The target is a CipC-like antibiotic response protein from leotiomyceta.

Target sequence: MFGFDESRDAHQQVYNDDDNQAKFSHELIGGAAAFEGMKLFEDNQRKEGKTVNHGFAKELLAGFVGAEVDRLAETKGMDEYDKVQAKRHAERSAENMYDQHYRDADQYDPNQYDQPNFRY

Starting minibinder sequence: EDFDALFRLLDAIGAEGRDLRRRAEVLRSAVETLYRYYARRGASPRSLASVRRQYERFRRRVERLYRRYR

Predicted starting complex, target first:
């Protein structure tokens, strides 16, 4: 199961392949998508500034992550089986990152908690 | 579009739908952000499938609540 460090490394590997020359496992694709999707989720929710319960926040996060897996699968040429596996890995990794950062929060509150660090 | 119809249903439910209306606004923002992000990158409609599924799941939940109050 990937956390922030593993997903960051996967993102760096996958997203620095500008010519789409490398082949990546579904675990690396999933980790990369989870990292990017988490970043997009945080950017959007912090612009909204609204508090939501953890269940709804995780549903939104899964939507962001799944969309990024769909994009990477198209760009990197994955078959349907690998895409399904990458989505499962990405969703678990994103939920792990969410829990790792928001463990002590009663709900998702962008006005009370700083976003995670998405820098390499 | 589809969100306009959803918001009309939530308005018809009234105060009991206020929490769901708040969630619908957040969901609309997320959908718009993803659409804008992927439109800039030239994404196909297939890349938005996960976003569409999330919208449809939420819409079904609202429709169930609406039937309960009809």
């Amino acid at each position: 199961m990937f956390g922030f460090d593993e997903s960051r490394d996967a993102h760096q590997q996958v997203y620095n392949d500008d010519d789409n020359q490398a082949k990546f496992s579904h675990e690396l694709i999933g980790g990369a998508a989870a990292f990017e999707g988490m970043k997009l989720f945080e950017d959007n929710q912090r612009k909204e500034g609204k508090t939501v319960n953890h269940g709804f926040a995780k549903e939104l996060l899964a939507g962001f992550v799944g969309a990024e897996v769909d994009r990477l699968a198209e760009t990197k040429g994955m078959d349907e089986y690998d895409k399904v596996q990458a989505k499962r890995h990405a969703e678990r990794s994103a939920e792990n990152m969410y829990d790792q950062h928001y463990r002590d929060a009663d709900q998702y509150d962008p006005n009370q908690y700083d976003q995670p660090n998405f820098r390499y | 579009e589809d969100f306009d119809a959803l918001f009309r249903l939530l308005d018809a439910i009234g105060a009991e739908g206020r929490d769901l209306r708040r969630r619908a606004e957040v969901l609309r923002s997320a959908v718009e952000t993803l659409y804008r992000y992927y439109a800039r990158r030239g994404a196909s409609p297939r890349s938005l499938a996960s976003v569409r599924r999330q919208y449809e799941r939420f819409r079904r939940r609202v429709e169930r609540l609406y039937r309960r109050y009809r």

All structures and binding effects described here are computed, not measured.

The first candidate makes the binder replacements A30V/S47M. A30, in helix 2, rests against target F64, while loop residue S47 hydrogen-bonds to target E74. The pair is predicted to weaken binding, and no reliable bound arrangement emerges. Valine may crowd F64, and methionine cannot donate serine's hydrogen bond, but either could be responsible. The starting design remains the template for further replacements.

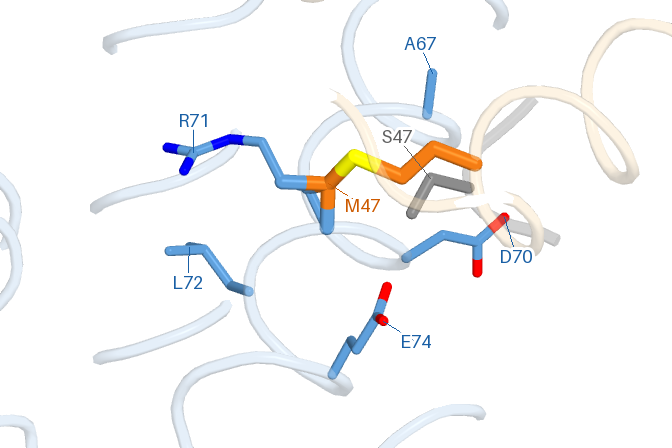
S47M near target D70, R71 and E74, with the old side chain gray, the new one orange and target residues blue. The close-ups each come from a single predicted structure, whose polar contacts are dashed; some don't hold up in repeat predictions, and the text doesn't count them.

In R22L/V51L, the original R22 hydrogen-bonds to the backbone of target T51, and V51 in helix 3 grazes target A67. Predicted binding is unchanged. The leucines meet target K50 and G63, respectively, but polar links to target E59, D70 and E74 disappear, perhaps cancelling the added packing. Neither replacement is kept.

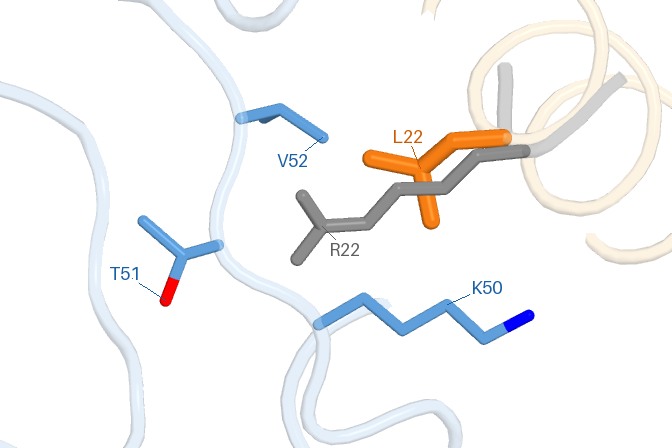
R22L beside target K50, T51 and V52.

R22E/L34I alters the same arginine along with L34, which lies against target F64 in helix 2. This candidate is predicted to bind more tightly and becomes the template. E22 only brushes target K50 and T51, while I34 reaches both F64 and A67 on the target. Better nonpolar fit or a more favorable charge near K50 could explain the gain.

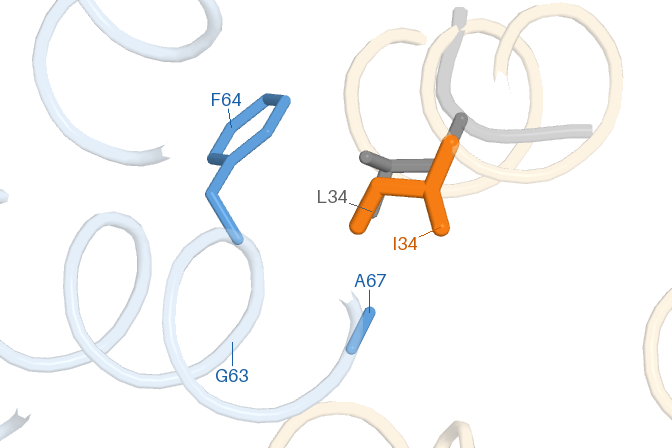
L34I with target G63, F64 and A67.

Next comes V26L/Y38F/A43V. V26 contacts target K50 and F56, Y38 leans on target R71 and hydrogen-bonds to its backbone, and loop residue A43 has no steady partner. Predicted binding stays about the same, as does the template. L26 adds target E48, F38 touches target A67 and R71, and V43 meets R71 too. Losing the tyrosine hydroxyl may offset these additions.

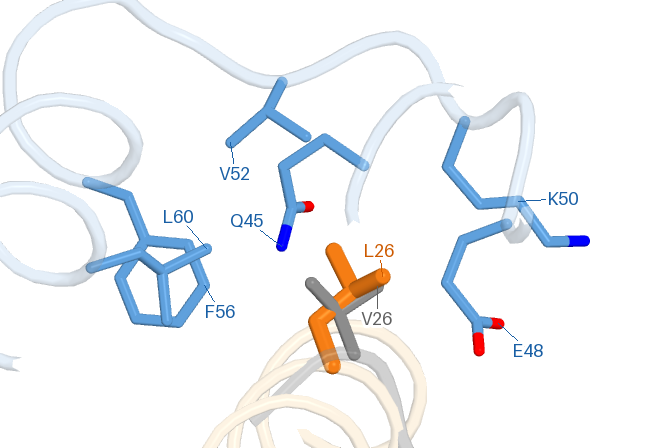
V26L among target E48, K50, V52 and F56.

L6N/L27M replaces a helix 1 leucine that touches target G63 and a helix 2 leucine that skims target L60. Predicted binding is reduced, so the candidate is dropped. The model cannot place it with confidence. Polar asparagine may suit a leucine's surroundings poorly, though methionine could also contribute.

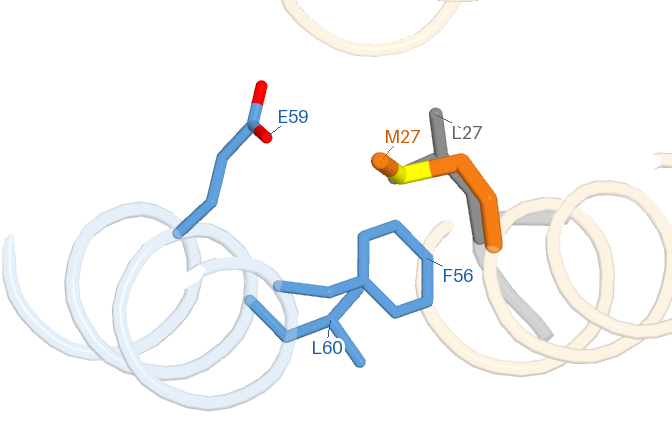
L27M near target F56, E59 and L60.

In I13M/Y37N, the outgoing I13 contacts target F56, while Y37 hydrogen-bonds to target E36 and also lies against target L40, E68 and R71. No real change in binding is predicted, and the template stands. M13 has no steady contact, but N37 retains L40 and hydrogen-bonds to E68. The new polar link may compensate for the lost ring.

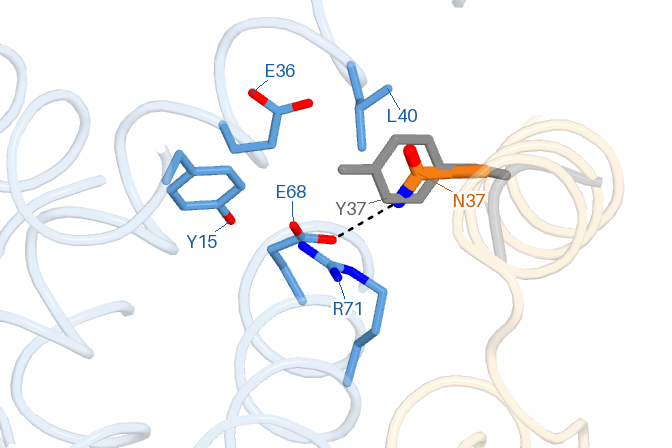
Y37N with target E36, L40, E68 and R71.

L27I/A30T changes the helix 2 residues facing target L60 and F64. It is predicted to weaken binding greatly and is discarded. No dependable docking remains. Both new side chains branch close to the backbone, which may strain the helix or crowd this nonpolar surface.

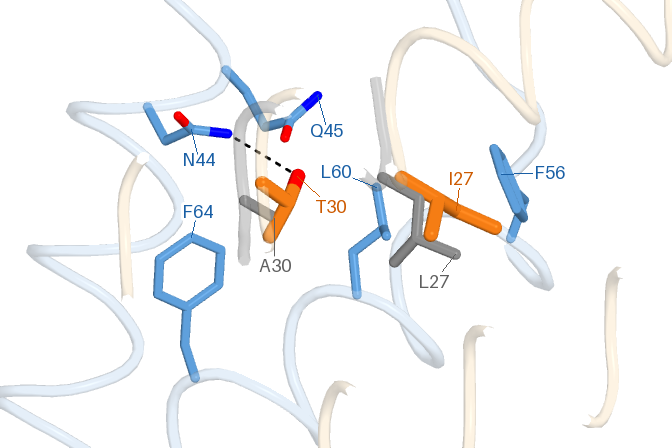
A30T and L27I near target F56, L60 and F64.

With E1K/L9F, attention moves to the binder's N-terminal end. E1 lightly touches target D70 and K87, and L9 sits against target F56, E59 and L60. The candidate is predicted to bind more weakly and is not retained. K1 keeps the same faint contacts, whereas F9 loses L60. The rigid ring may fit less well than leucine, although the charge reversal could matter too.

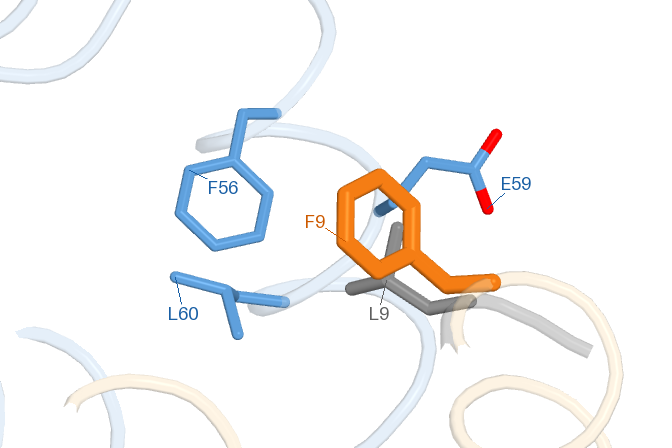
L9F beside target F56, E59 and L60.

T33Q/Y38Q involves T33, which touches target F64 and hydrogen-bonds to target N44, and Y38, which lies along target R71. Predicted binding is essentially unchanged, leaving the template in place. The glutamines preserve the packing and hydrogen-bond to the target backbone at L40 and A67, respectively. They appear to exchange one set of polar links for a comparable one.

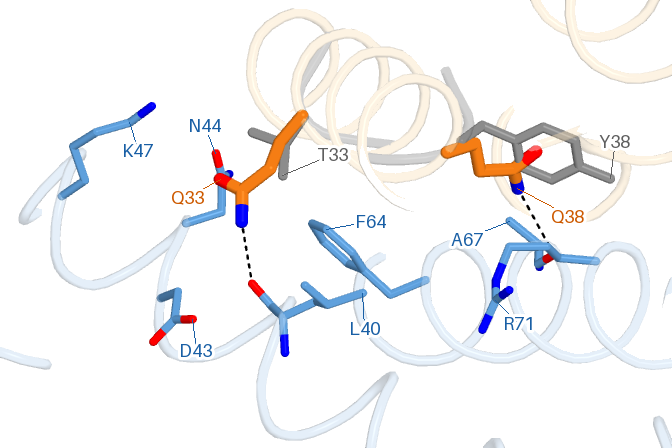
T33Q and Y38Q with target L40, N44, F64, A67 and R71.

V26L/A43V/S47M revisits V26 beside target K50 and F56, the unengaged A43, and S47 with its hydrogen bond to target E74. Predicted binding is greatly improved, and all three replacements enter the template. L26 now spans target E48, K50, V52 and F56, V43 meets target R71, and M47 lies against E74. Nearby, binder L48 reaches target A67 and the binder A49 backbone hydrogen-bonds to target D70, suggesting a better-seated loop. The earlier V26L/Y38F/A43V was neutral, so adding M47, keeping Y38, or both may matter. This also shifts suspicion for the first candidate's result toward A30V.

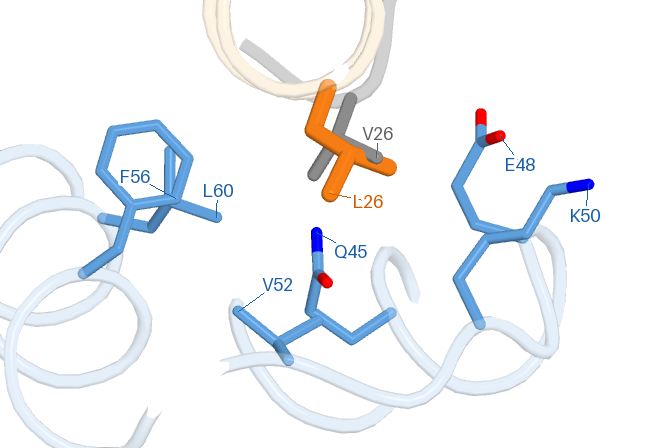
V26L surrounded by target E48, K50, V52 and F56.

L26E/A30L replaces that newly installed leucine and the alanine against target F64. A large loss of binding is predicted, and the template is unaltered. The binder finds no convincing position. Glutamate would bring negative charge close to target E48 and F56, while leucine may be too bulky at position 30.

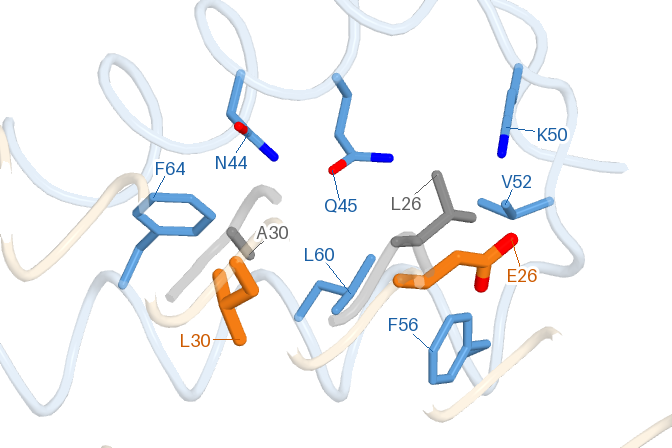
L26E and L30 from A30L near target K50, F56, L60 and F64.

In the template, Y38 contacts target A67 and R71 and hydrogen-bonds to target E68, L48 touches A67, and the A49 backbone bonds to target D70. Y38N/L48F/A49I changes all three. It is predicted to bind much more weakly and is set aside. N38 merely grazes R71, and F48 and I49 only skim D70. Asparagine may be too short, and the larger residues may unseat the start of helix 3.

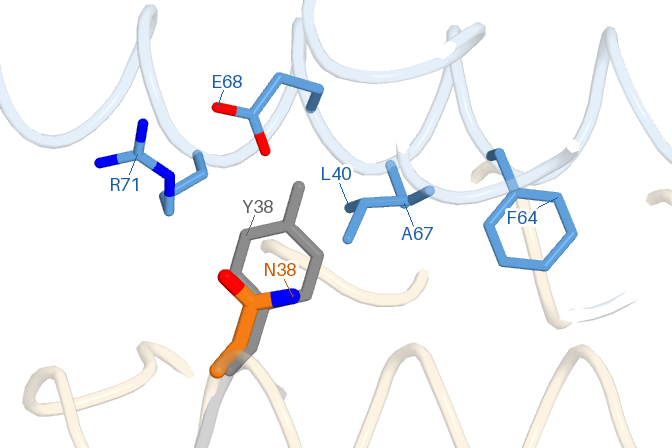
Y38N near target A67, E68 and R71.

A12K/Y38H pairs a helix 1 position lacking steady target contact with the same tyrosine. These replacements are predicted to strengthen binding, and both join the template. H38 keeps target A67 and R71 and a hydrogen bond to target E68, while binder R41 gains contact with R71. A compact polar ring plausibly suits this charged patch. K12 still has no steady partner, but an indirect contribution remains possible.

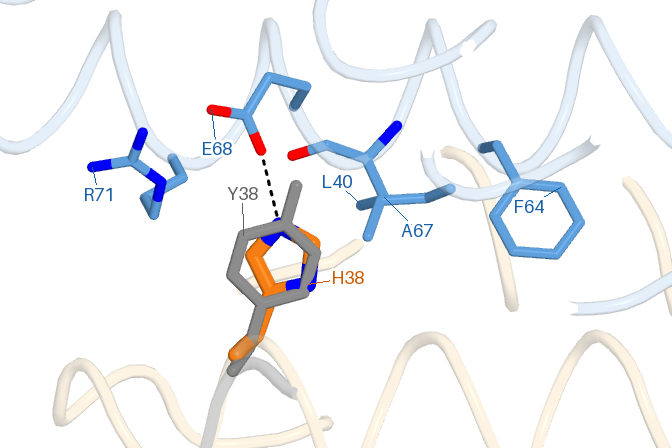
Y38H with target A67, E68 and R71.

L27I/A30V returns to the residues resting against target L60 and F64. Predicted binding is sharply reduced, and neither is adopted. I27 shifts to target F56, and V30 touches both L60 and F64. However, binder H38 loses its bond to target E68, and binder L48 leaves target A67. Extra bulk at position 30 may lever other contacts apart.

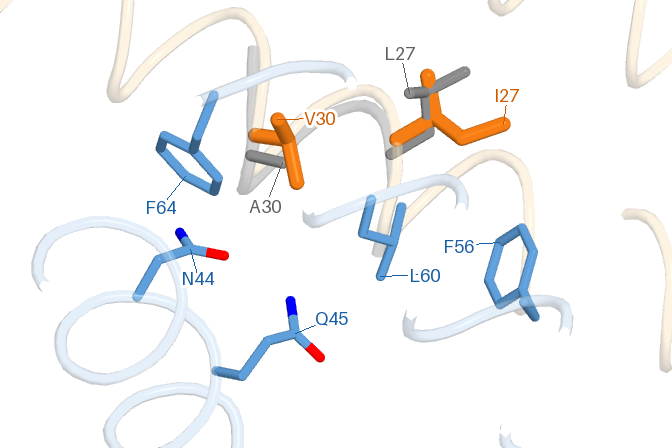
A30V and L27I beside target F56, L60 and F64.

In D2A/R41K/Y69F, only R41 starts with a steady target contact, lying against the similarly charged R71. The candidate is predicted to bind more weakly, so the template holds. K41 retains that like-charge pairing, the A2 backbone bonds to target D70, and F69 stays unengaged. The binder shifts, gaining helix 1 contacts but losing those from L27 to target L60 and from H38 to target A67 and E68. That trade may be unfavorable.

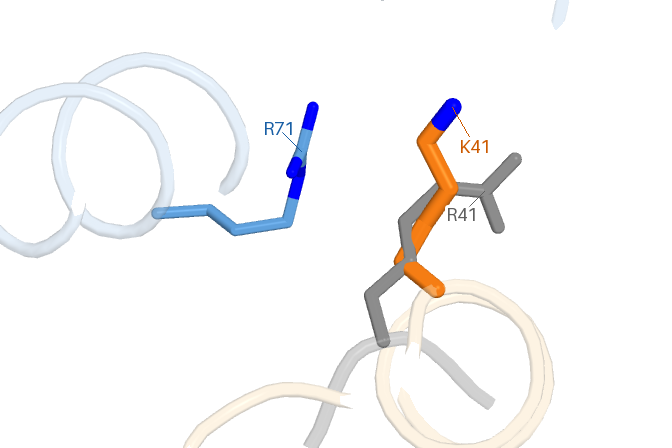
R41K beside target R71.

D2A/L27I/R41K again changes the unengaged D2 and the arginine beside target R71, together with the leucine against target L60. Predicted binding is reduced, and the candidate is passed over. A2 makes only glancing contacts, I27 touches target F56 and L60, and K41 stays by R71. The binder shifts again, losing hydrogen bonds to target E68 and D70. The shared D2A/R41K pair may be responsible, though neither replacement is tested alone.

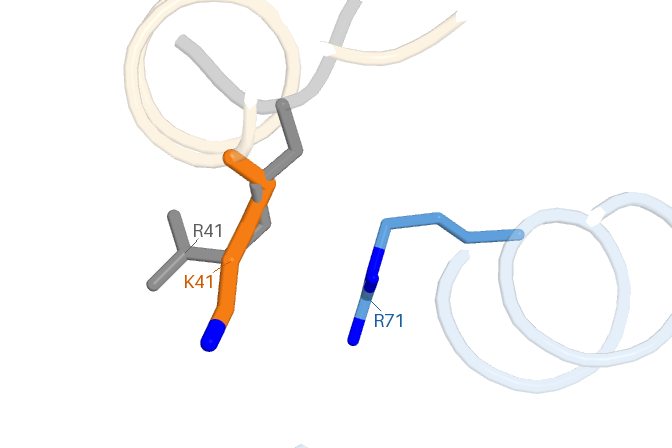
R41K next to target R71.

L26S/T33F/I34F alters helix 2 where L26 meets target E48, K50 and F56, T33 bonds to target N44, and both T33 and I34 touch target F64. It is predicted to weaken binding severely and is not kept. No trustworthy complex results. Serine probably leaves a gap, while the phenylalanines may overcrowd F64 and sacrifice the N44 bond.

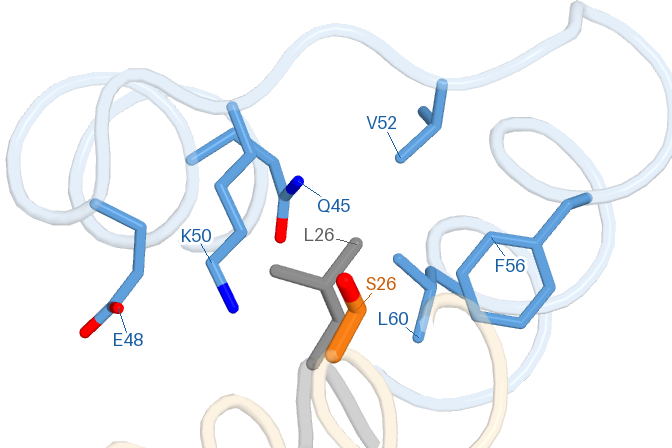
L26S near target E48, K50, V52 and F56.

The best design is the template reached with A12K/Y38H, carrying A12K/R22E/V26L/L34I/Y38H/A43V/S47M in all. It is predicted to bind much more tightly than the starting design, with a confidently modelled interface.

Final sequence: EDFDALFRLLDKIGAEGRDLRERAELLRSAVETIYRYHARRGVSPRMLASVRRQYERFRRRVERLYRRYR

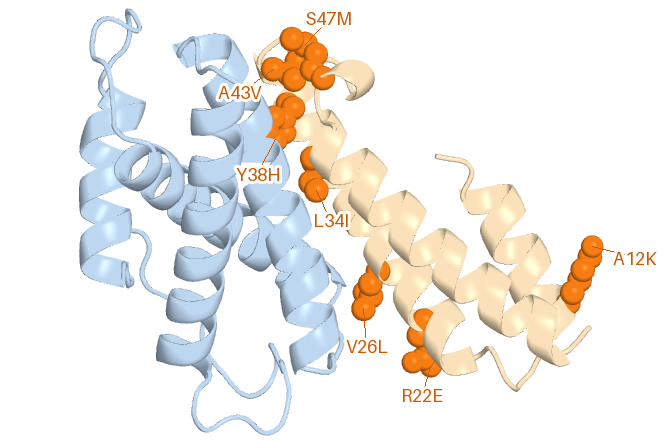
The final complex, with the target pale blue, the binder pale orange and side chains that differ from the start shown as orange spheres.

For this target, the predictions favor a binder whose helix 2 fits closely over target F56, L60 and F64, with leucines at 26 and 27, alanine at 30 and isoleucine at 34. Polar S29 and T33 supply hydrogen bonds to target N44, and S29 also bonds to target E48. Position 38 favors a side chain that both packs and hydrogen-bonds, such as histidine, beside target A67, E68 and R71. The preferred loop has nonpolar V43, M47 and L48, followed by small A49 and S50 bonding to target D70.

The predictions argue against enlarging position 30, replacing L27, putting a small polar or acidic residue at 26, or adding bulk at 48 and 49 or rings at 33 and 34. Because replacements always came in groups, these preferences are inferences about each position, and more contacts alone do not guarantee tighter predicted binding.